# Designing a minibinder for a Luteimonas PRC-barrel protein

The target is a PRC-barrel domain containing protein from Luteimonas.

Target sequence: MPDLFRPLSSRLLLALVLATAATACSGPAAPGAGAATAQAELDPILADPQPGDLYAAEVTHFSGVSFGDNEDRKAYGLMKVREVTADQVMVITEMGAWPKGRGAVNELRGDLSEITWDEQEVIPLYRNELAGLVADGKILEVRRLDAE

Starting binder sequence: SEEEYRRAVRAIRALGDGEEYRFRDYIRVEREGNNLYFYVRDPDGDEDEPAYIVPFETVTDKRLKQYLILLEGYLDQ

A model of the two together, with the target as the first chain:
């Protein structure tokens, strides 16, 4: 395989063990175990997720990519909800990355047209873990675009 | 101005490996391999770190313009 994609991405299946690396995503449930429902009530978008919802996030936690050449640097970016099931939210990540959460949050608040998404790397999140992900700073801000 | 952004996007698209383009006085865009690295002048000493990285082949011209606007507006005034 050419290493065409650096750790930014997507096609490399850096997420190759995405399901097992998403074990780390499953792991965050521990911090929010007793209070998950209360934290989900803080943001209605997370309490009732829908396709098209956008999360500004520490994407390193979800996809395992790092920022730039340094494997210890956290990457931040946007995630988009592709599908919602009874117990999971399936997200994809944007192709670019910020070194700071503020960059991702500012992007989320701006013009979101023509963002390039990594359509080949779908990441499952458990809905009952979303509140813990917010509490742990892994999801920073959420936004639902107006359909009307 | 819109013409200014169009010129910037064209200049960024023309970057070869290792080349850079400066947009106004405070944004520098460098191409390294298949990635674009955006740097913003930072009075606080973070100037050697990229402010955003995106794969060159995946970003649209419209998106390039939006990242210039975004970086211009809030990283360092």
């Amino acid at each position: 395989m050419p290493d065409l994609f650096r750790p930014l991405s997507s096609r490399l299946l850096l997420a190759l063990v995405l399901a097992t690396a998403a074990t780390a995503c499953s792991g965050p449930a521990a911090p929010g175990a007793g209070a998950a429902t209360a934290q989900a009530e803080l943001d209605p978008i997370l309490a009732d997720p829908q396709p098209g919802d956008l999360y500004a996030a520490e994407v390193t936690h979800f996809s395992g990519v790092s920022f730039g050449d340094n494997e210890d640097r956290k990457a931040y970016g946007l995630m988009k909800v592709r599908e919602v099931t009874a117990d999971q939210v399936m997200v994809i990540t944007e192709m670019g990355a910020w070194p700071k959460g503020r960059g991702a949050v500012n992007e989320l608040r701006g013009d979101l047209s023509e963002i390039t998404w990594d359509e080949q790397e779908v990441i499952p999140l458990y809905r009952n873990e979303l509140a813990g992900l917010v509490a742990d700073g892994k999801i920073l801000e959420v936004r639902r675009l107006d359909a009307e | 101005s819109e013409e200014e952004y169009r010129r910037a996007v064209r200049a960024i698209r023309a970057l070869g490996d290792g080349e850079e383009y400066r947009f106004r006085d405070y944004i520098r865009v460098e191409r390294e391999g298949n990635n674009l690295y955006f740097y913003v002048r930072d009075p606080d000493g973070d100037e050697d770190e990229p402010a955003y990285i995106v794969p060159f082949e995946t970003v649209t011209d419209k998106r390039l313009k939006q990242y210039l606007i975004l970086l211009e507006g809030y990283l360092d005034q």

All structures and binding effects here are computed predictions, and experiments might show something different.

## The binder's fourth strand, second helix and their neighbours

Q: Gain, loss or no change in predicted binding from the binder swaps Ile53Lys and Arg63Gln?

A: A large loss. In the starting binder, Ile53 rests against target Phe67 and shares a backbone hydrogen bond with target Ala97. Binder Arg63 forms a salt bridge with target Glu107 and hydrogen bonds to the target backbone at Asp111 and Ser113. The candidate cannot be placed reliably, perhaps because it adds charge at a nonpolar contact while removing charge beside an acid.

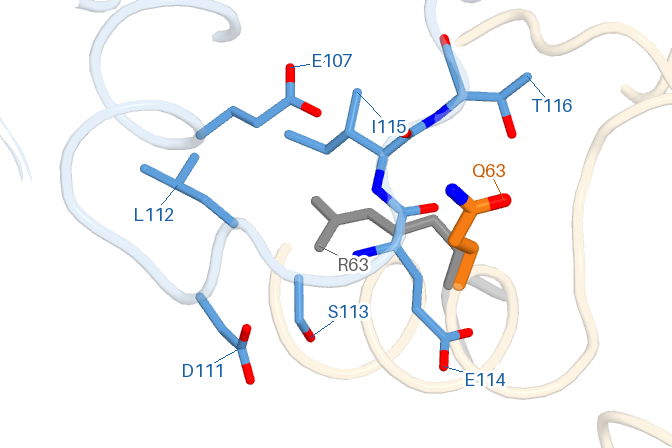
Arg63Gln laid onto the earlier pose near target Glu107, Asp111 and Ser113, with the old side chain gray, the new one orange and target residues blue. Dashes in these pictures mark polar contacts in a single prediction; the text counts only contacts that most of the models share.

Q: What's the predicted binding verdict on Glu49Met with Ile53Lys?

A: Unfavorable: much weaker, with no dependable bound position. Binder Glu49, in a loop, normally pairs with target Arg73, a salt bridge methionine cannot make. Lysine at binder position 53 has now appeared in two losses, which casts suspicion on it without isolating its effect.

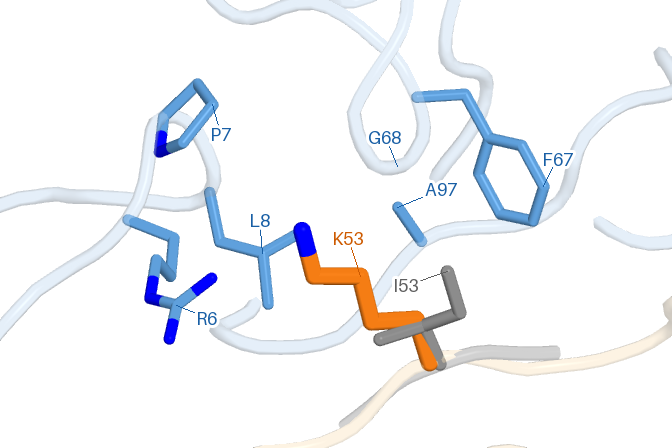
Ile53Lys laid onto the earlier pose, beside target Phe67, Gly68 and Ala97.

Q: Is the candidate with Asn35Arg and Pro55Asp predicted to bind more strongly than the best design so far?

A: No, far more weakly, and its placement is uncertain. Binder Asn35, on the third strand, only grazes target Leu8, while Pro55 on the fourth sits against target Met95. A charged aspartate is plausibly a poor partner for that nonpolar side chain.

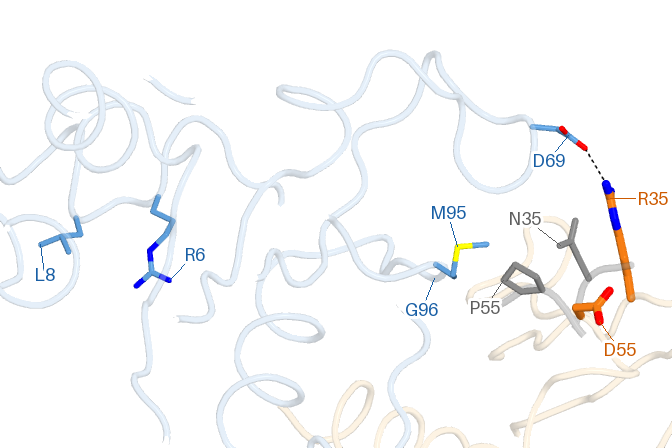
Pro55Asp and Asn35Arg, with target Leu8, Asp69 and Met95.

Q: Does the candidate with Lys62Asp and Tyr67Phe retain, exceed or fall short of the modelled binding of the best design so far?

A: It falls far short, with no clear docking arrangement. On the starting binder's second helix, Lys62 hydrogen bonds to target Ser113 and lies against target Glu114, which could repel aspartate. Binder Tyr67 touches target Trp98 and hydrogen bonds to target Glu107; phenylalanine keeps the ring but lacks the hydroxyl.

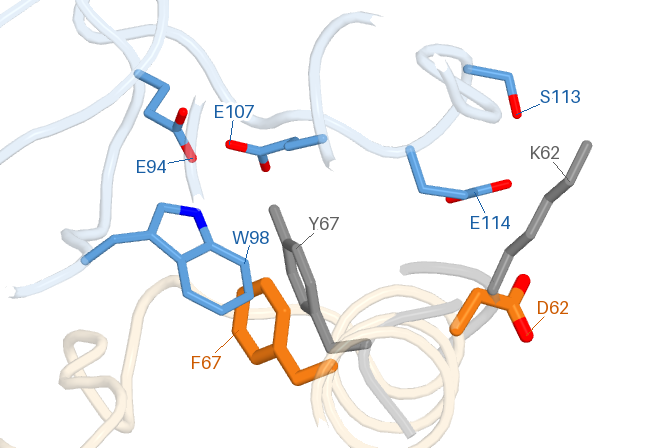
Lys62Asp and Tyr67Phe, with target Trp98, Glu107, Ser113 and Glu114.

Q: Gain, loss or no change in computed binding from Asn35Met and Leu71Met?

A: A large loss. Binder Leu71 leans from the helix onto target Trp98, whereas Asn35 is peripheral. A more flexible methionine may fit the tryptophan less well, but without a trustworthy complex the contacts do not explain so large a drop.

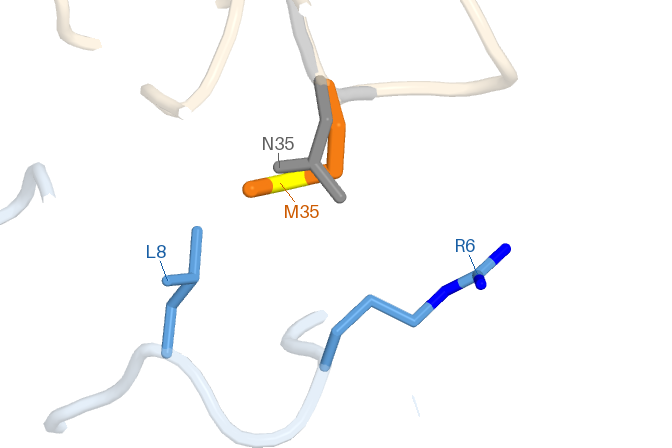
Asn35Met laid onto the earlier pose, near target Arg6 and Leu8.

Q: What's the binding verdict on Pro55Gln with Leu75Phe?

A: Unfavorable: predicted binding is much weaker, and the binder's position is unresolved. Glutamine replaces the compact proline ring beside target Met95 with a flexible polar chain, possibly spoiling that fit. Binder Leu75, on the helix, has no consistent target contact, so its part is unclear.

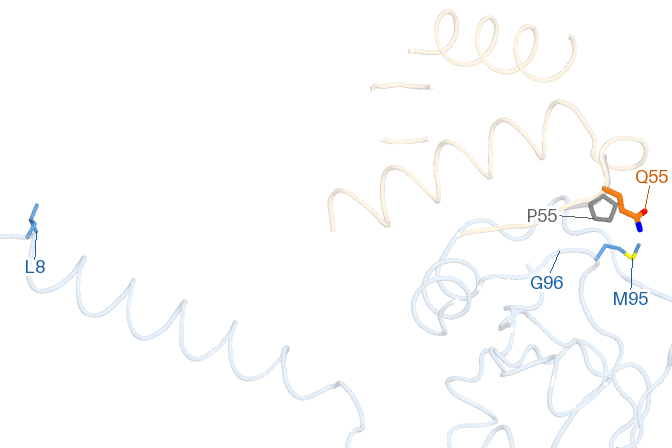
Pro55Gln, with target Leu8, Met95 and Gly96.

Q: Is the candidate with Pro50Met and Ala51Phe a stronger binder than the best design so far?

A: No, it is predicted to be far weaker, with no reliable placement. The binder's loop residue Pro50 lies against target Phe67, and Ala51 just brushes target Trp98 and Pro99. Losing proline may loosen the loop, and phenylalanine may be too bulky for the neighbouring strand position.

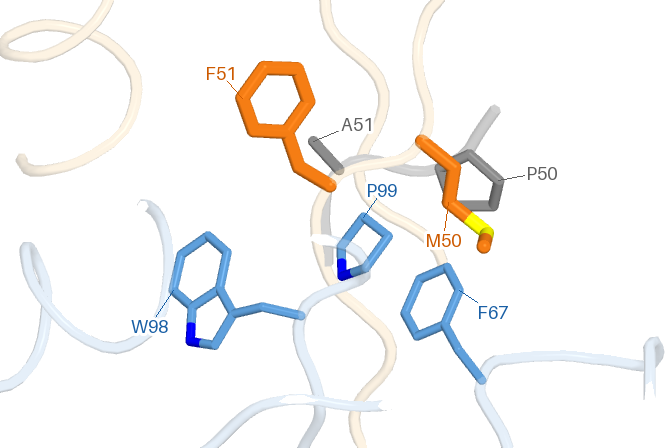
Pro50Met and Ala51Phe laid onto the earlier pose, by target Phe67, Trp98 and Pro99.

Q: With Pro50Gly and Pro55Tyr, does predicted binding match, exceed or fall short of the best design so far?

A: It falls far short, and no convincing complex emerges. The binder gives up the prolines that meet target Phe67 and Met95. Proline restricts backbone motion, so the cost may involve local shape as well as nonpolar contact.

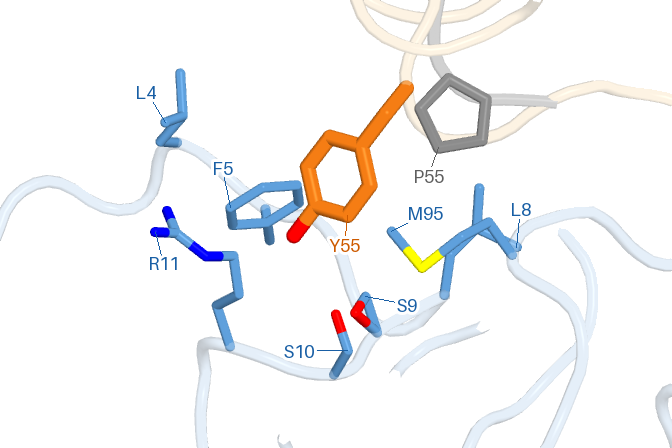
Pro55Tyr laid onto the earlier pose, near target Phe5, Leu8 and Met95.

Q: Gain, loss or no change in expected binding from Ile53Thr and Val59Met?

A: A large loss, leaving the bound arrangement in doubt. Threonine is branched like isoleucine but smaller and more polar, so it probably offers target Phe67 a poorer surface. Binder Val59, in a loop, has only a glancing contact with target Thr116, though its swap could also contribute.

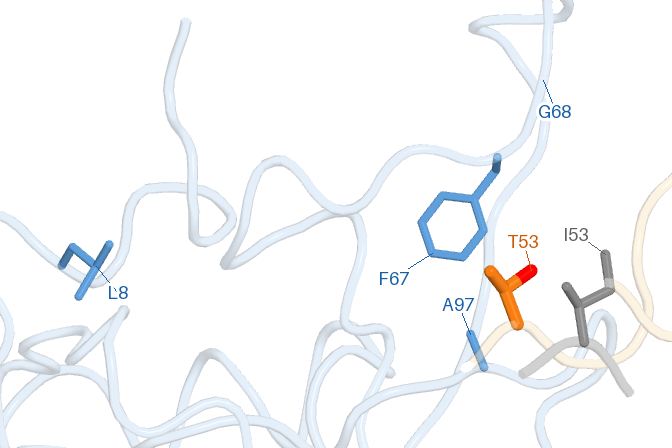
Ile53Thr, with target Phe67, Gly68 and Ala97.

Q: What's the binding verdict on Ile53Met with Gln66Asn?

A: Favorable: stronger predicted binding. Binder Met53 keeps both the contact with target Phe67 and the backbone hydrogen bond to target Ala97. On the helix, the shorter Asn66 only skims target Asp111 and Ser113, where Gln66 rested against Asp111. Binder Tyr52 also loses its hydrogen bond to target Glu94. A flexible nonpolar chain may suit the Phe67 ring, but the contacts do not clearly explain the gain. Both swaps carry forward into the best design so far.

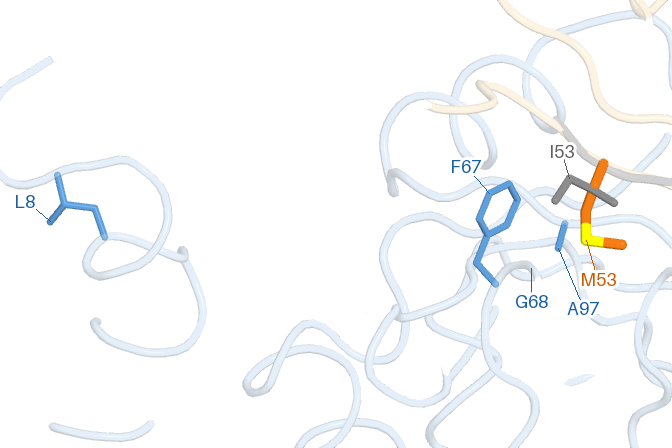
Ile53Met, with target Phe67, Gly68 and Ala97.

## Around target Trp98 and Glu107

Q: Is the candidate with Tyr67Lys and Leu71Phe predicted to bind more strongly than the best design so far?

A: No, more weakly. Binder Lys67 forms a salt bridge with target Glu107 in place of tyrosine's hydrogen bond but gives up target Trp98, which Phe71 still touches. Binder Arg63 gains a salt bridge to target Glu94, yet hydrogen bonds from binder Lys62 to target Ser113 and from Arg63 to target Asp111 disappear. The new charge pairs apparently do not repay the losses.

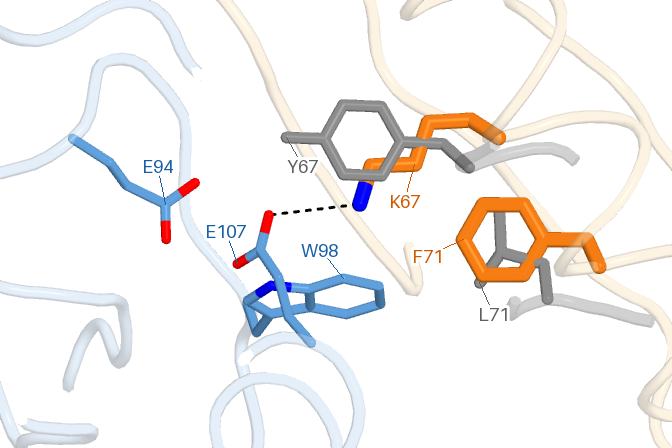
Tyr67Lys and Leu71Phe, with target Glu94, Trp98 and Glu107.

Q: Does the candidate with Ala51Leu and Arg63Lys retain, exceed or fall short of the computed binding of the best design so far?

A: It falls far short and cannot be positioned with confidence. Lysine keeps the positive charge but lacks arginine's broad, branched tip, which probably helps reach target Glu107 and the nearby backbone together. Leucine may also crowd target Trp98 and Pro99.

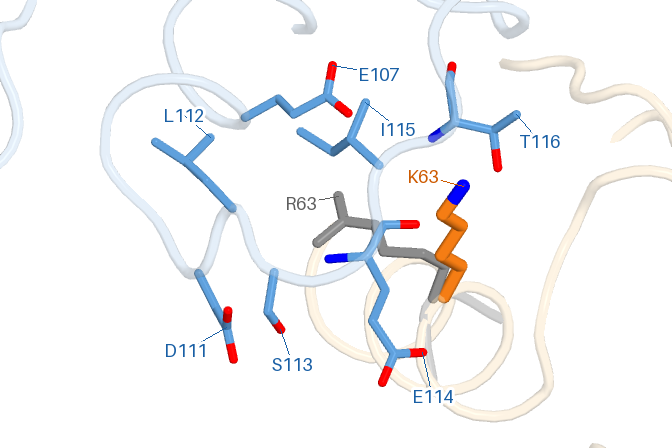
Arg63Lys laid onto the earlier pose, near target Glu107, Asp111 and Ser113.

Q: Gain, loss or no change in predicted binding from Tyr26Trp and Tyr52Phe?

A: A gain. Binder Phe52 covers target Gly96, Ala97 and Trp98 as tyrosine did. The hydroxyl had already lost its bond to target Glu94, so shedding it may remove a poorly satisfied polar group. Binder position 26, in a loop, makes no lasting target contact before or after, but an indirect effect is possible. Elsewhere, binder Gln77 now meets target Arg102, while binder Thr58 and Tyr67 lose contact with target Met95 and Trp98, respectively. Both swaps carry forward.

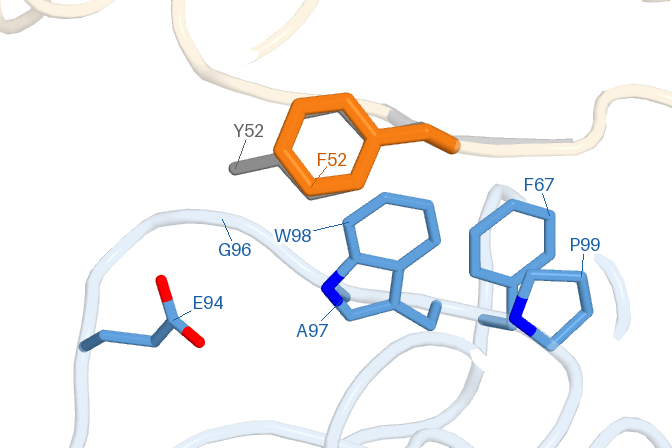
Tyr52Phe, with target Glu94, Gly96, Ala97 and Trp98.

Q: What's the modelled binding verdict on Arg63Leu with Tyr67Val?

A: Unfavorable: much weaker. Binder Leu63 loses arginine's salt bridge and hydrogen bonds, merely grazing target Glu114 and Thr116. Binder Val67 has no stable partner, where tyrosine bonded to target Glu94 and Glu107. The salt bridge from binder Glu49 to target Arg73 goes too. Short nonpolar side chains seem ill suited to this acidic patch.

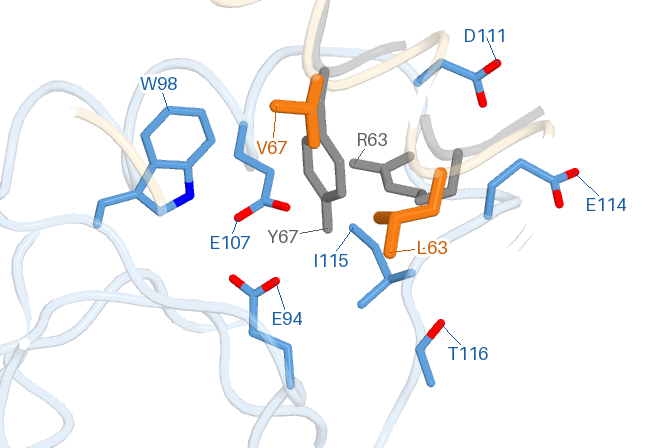
Arg63Leu and Tyr67Val, with target Glu94, Glu107, Glu114 and Thr116.

## Target Phe67 and the stretch from Met95 to Trp98

Q: Is the candidate with Glu49Ala and Pro50Val a stronger binder than the best design so far?

A: No, it is predicted to be far weaker. Binder Val50 still meets target Phe67, but Ala49 loses the salt bridge to target Arg73 and finds no replacement. That missing pair is a plausible cause, though the loss of proline's rigidity cannot be separated from it.

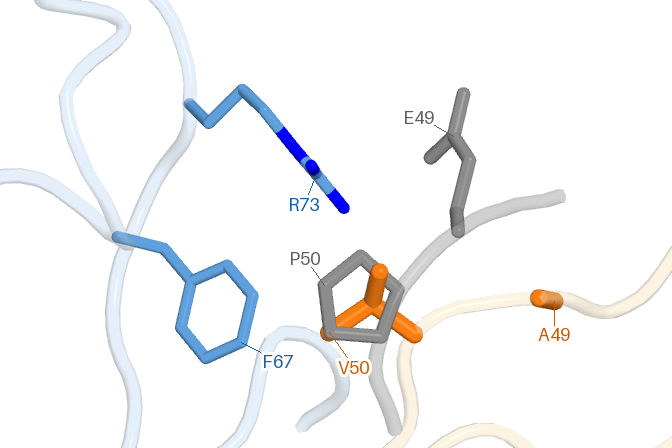
Pro50Val and Glu49Ala, with target Phe67 and Arg73.

Q: With Val54Ala and Leu70Ile, does expected binding match, exceed or fall short of the best design so far?

A: It falls far short. Binder Ala54 hardly reaches target Gly96, where valine sat against it. Binder Ile70 keeps target Trp98 and Glu107 but loses Asn106. New contacts from binder Tyr67 to target Trp98 and binder Tyr74 to target Gly103 do not compensate, suggesting that exact size and branching matter here.

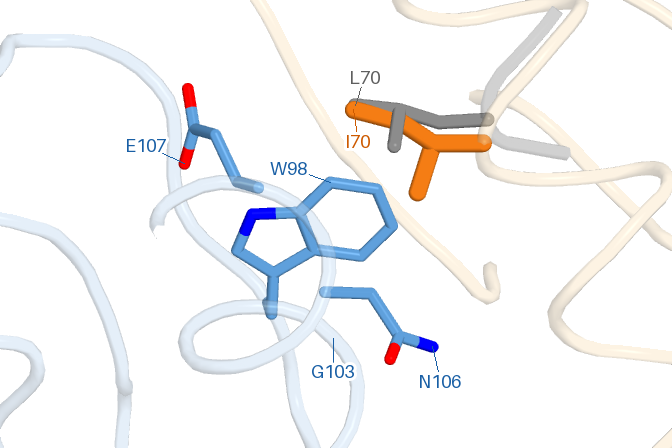
Leu70Ile, with target Trp98, Gly103, Asn106 and Glu107.

Q: Gain, loss or no change in computed binding from Phe52Ala and Met53Phe?

A: A large loss, with no credible bound structure. Alanine removes the binder ring that covers target Gly96 through Trp98. A rigid ring at binder position 53 might also fit poorly against target Phe67, but the paired swaps leave that open.

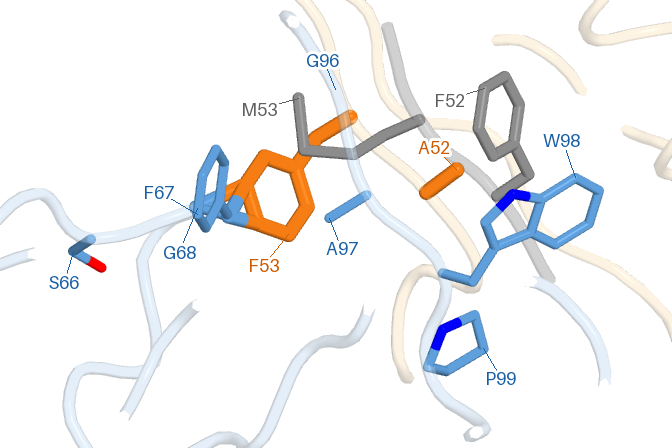
Met53Phe and Phe52Ala, with target Phe67, Gly96, Ala97 and Trp98.

Q: What's the predicted binding verdict on Phe52Leu with Arg63Lys?

A: Unfavorable: much weaker. Binder Leu52 touches target Trp98 but no longer Gly96 or Ala97. Binder Lys63 keeps the salt bridge to target Glu107 while losing the backbone hydrogen bonds and the contacts with target Glu114 and Ile115. Binder Tyr67 also loses its bond to Glu107. Preserving only nonpolar character and charge appears insufficient.

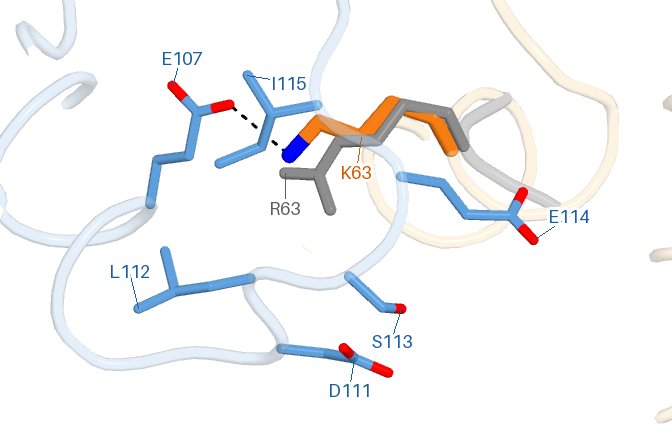
Arg63Lys, with target Glu107, Asp111, Ser113, Glu114 and Ile115.

Q: Is the candidate with Phe52Ala and Pro55Glu modelled as a stronger binder than the best design so far?

A: No, far weaker. Binder Ala52 retains only target Trp98, and Glu55 scarcely meets target Met95, proline's former partner. Hydrogen bonds from binder Arg63 to target Ser113 and binder Tyr67 to target Glu107 also vanish, suggesting that a poorer strand fit disturbs the helix too.

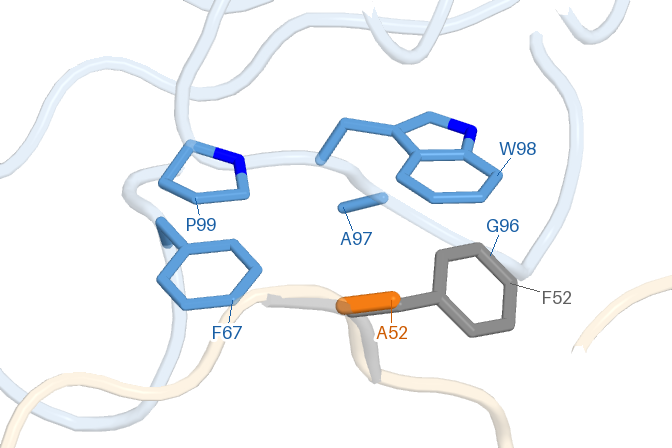
Phe52Ala, with target Gly96, Ala97 and Trp98.

## The whole interface

The best design overall carries Tyr26Trp, Tyr52Phe, Ile53Met and Gln66Asn, and is predicted to bind far better than the starting design, with a confidently modelled interface.

Final binder sequence: SEEEYRRAVRAIRALGDGEEYRFRDWIRVEREGNNLYFYVRDPDGDEDEPAFMVPFETVTDKRLKNYLILLEGYLDQ

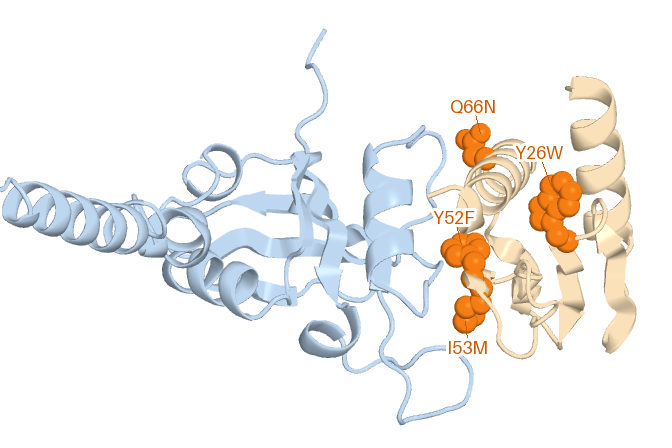
The final complex, with the target pale blue, the binder pale orange and side chains that differ from the start as orange spheres.

Because every candidate carries two swaps, preferences at single positions are inferences. Along the binder's fourth strand, the predictions favor closely fitting nonpolar residues: Phe52 across target Gly96 through Trp98, Met53 against target Phe67 with its backbone bonded to Ala97, Val54 on target Gly96, and Pro55 on target Met95. In the preceding loop, they favor acidic Glu49 opposite target Arg73 and rigid Pro50 beside target Phe67.

On the binder's second helix, they favor hydrogen bond donors facing the acidic patch: Arg63 for target Glu107 and the nearby backbone, Lys62 for target Ser113, and Tyr67 for target Glu94 and Glu107. Binder Leu70 and Leu71 supply nonpolar surface for target Trp98.

The predictions argue against charged or polar residues at binder positions 53 and 55, smaller ones at 52 and 54, extra bulk at 51, and replacing either interface proline or Arg63, even with lysine in arginine's place. They favor modest changes that leave the strand's fit and the helix's hydrogen bonds intact.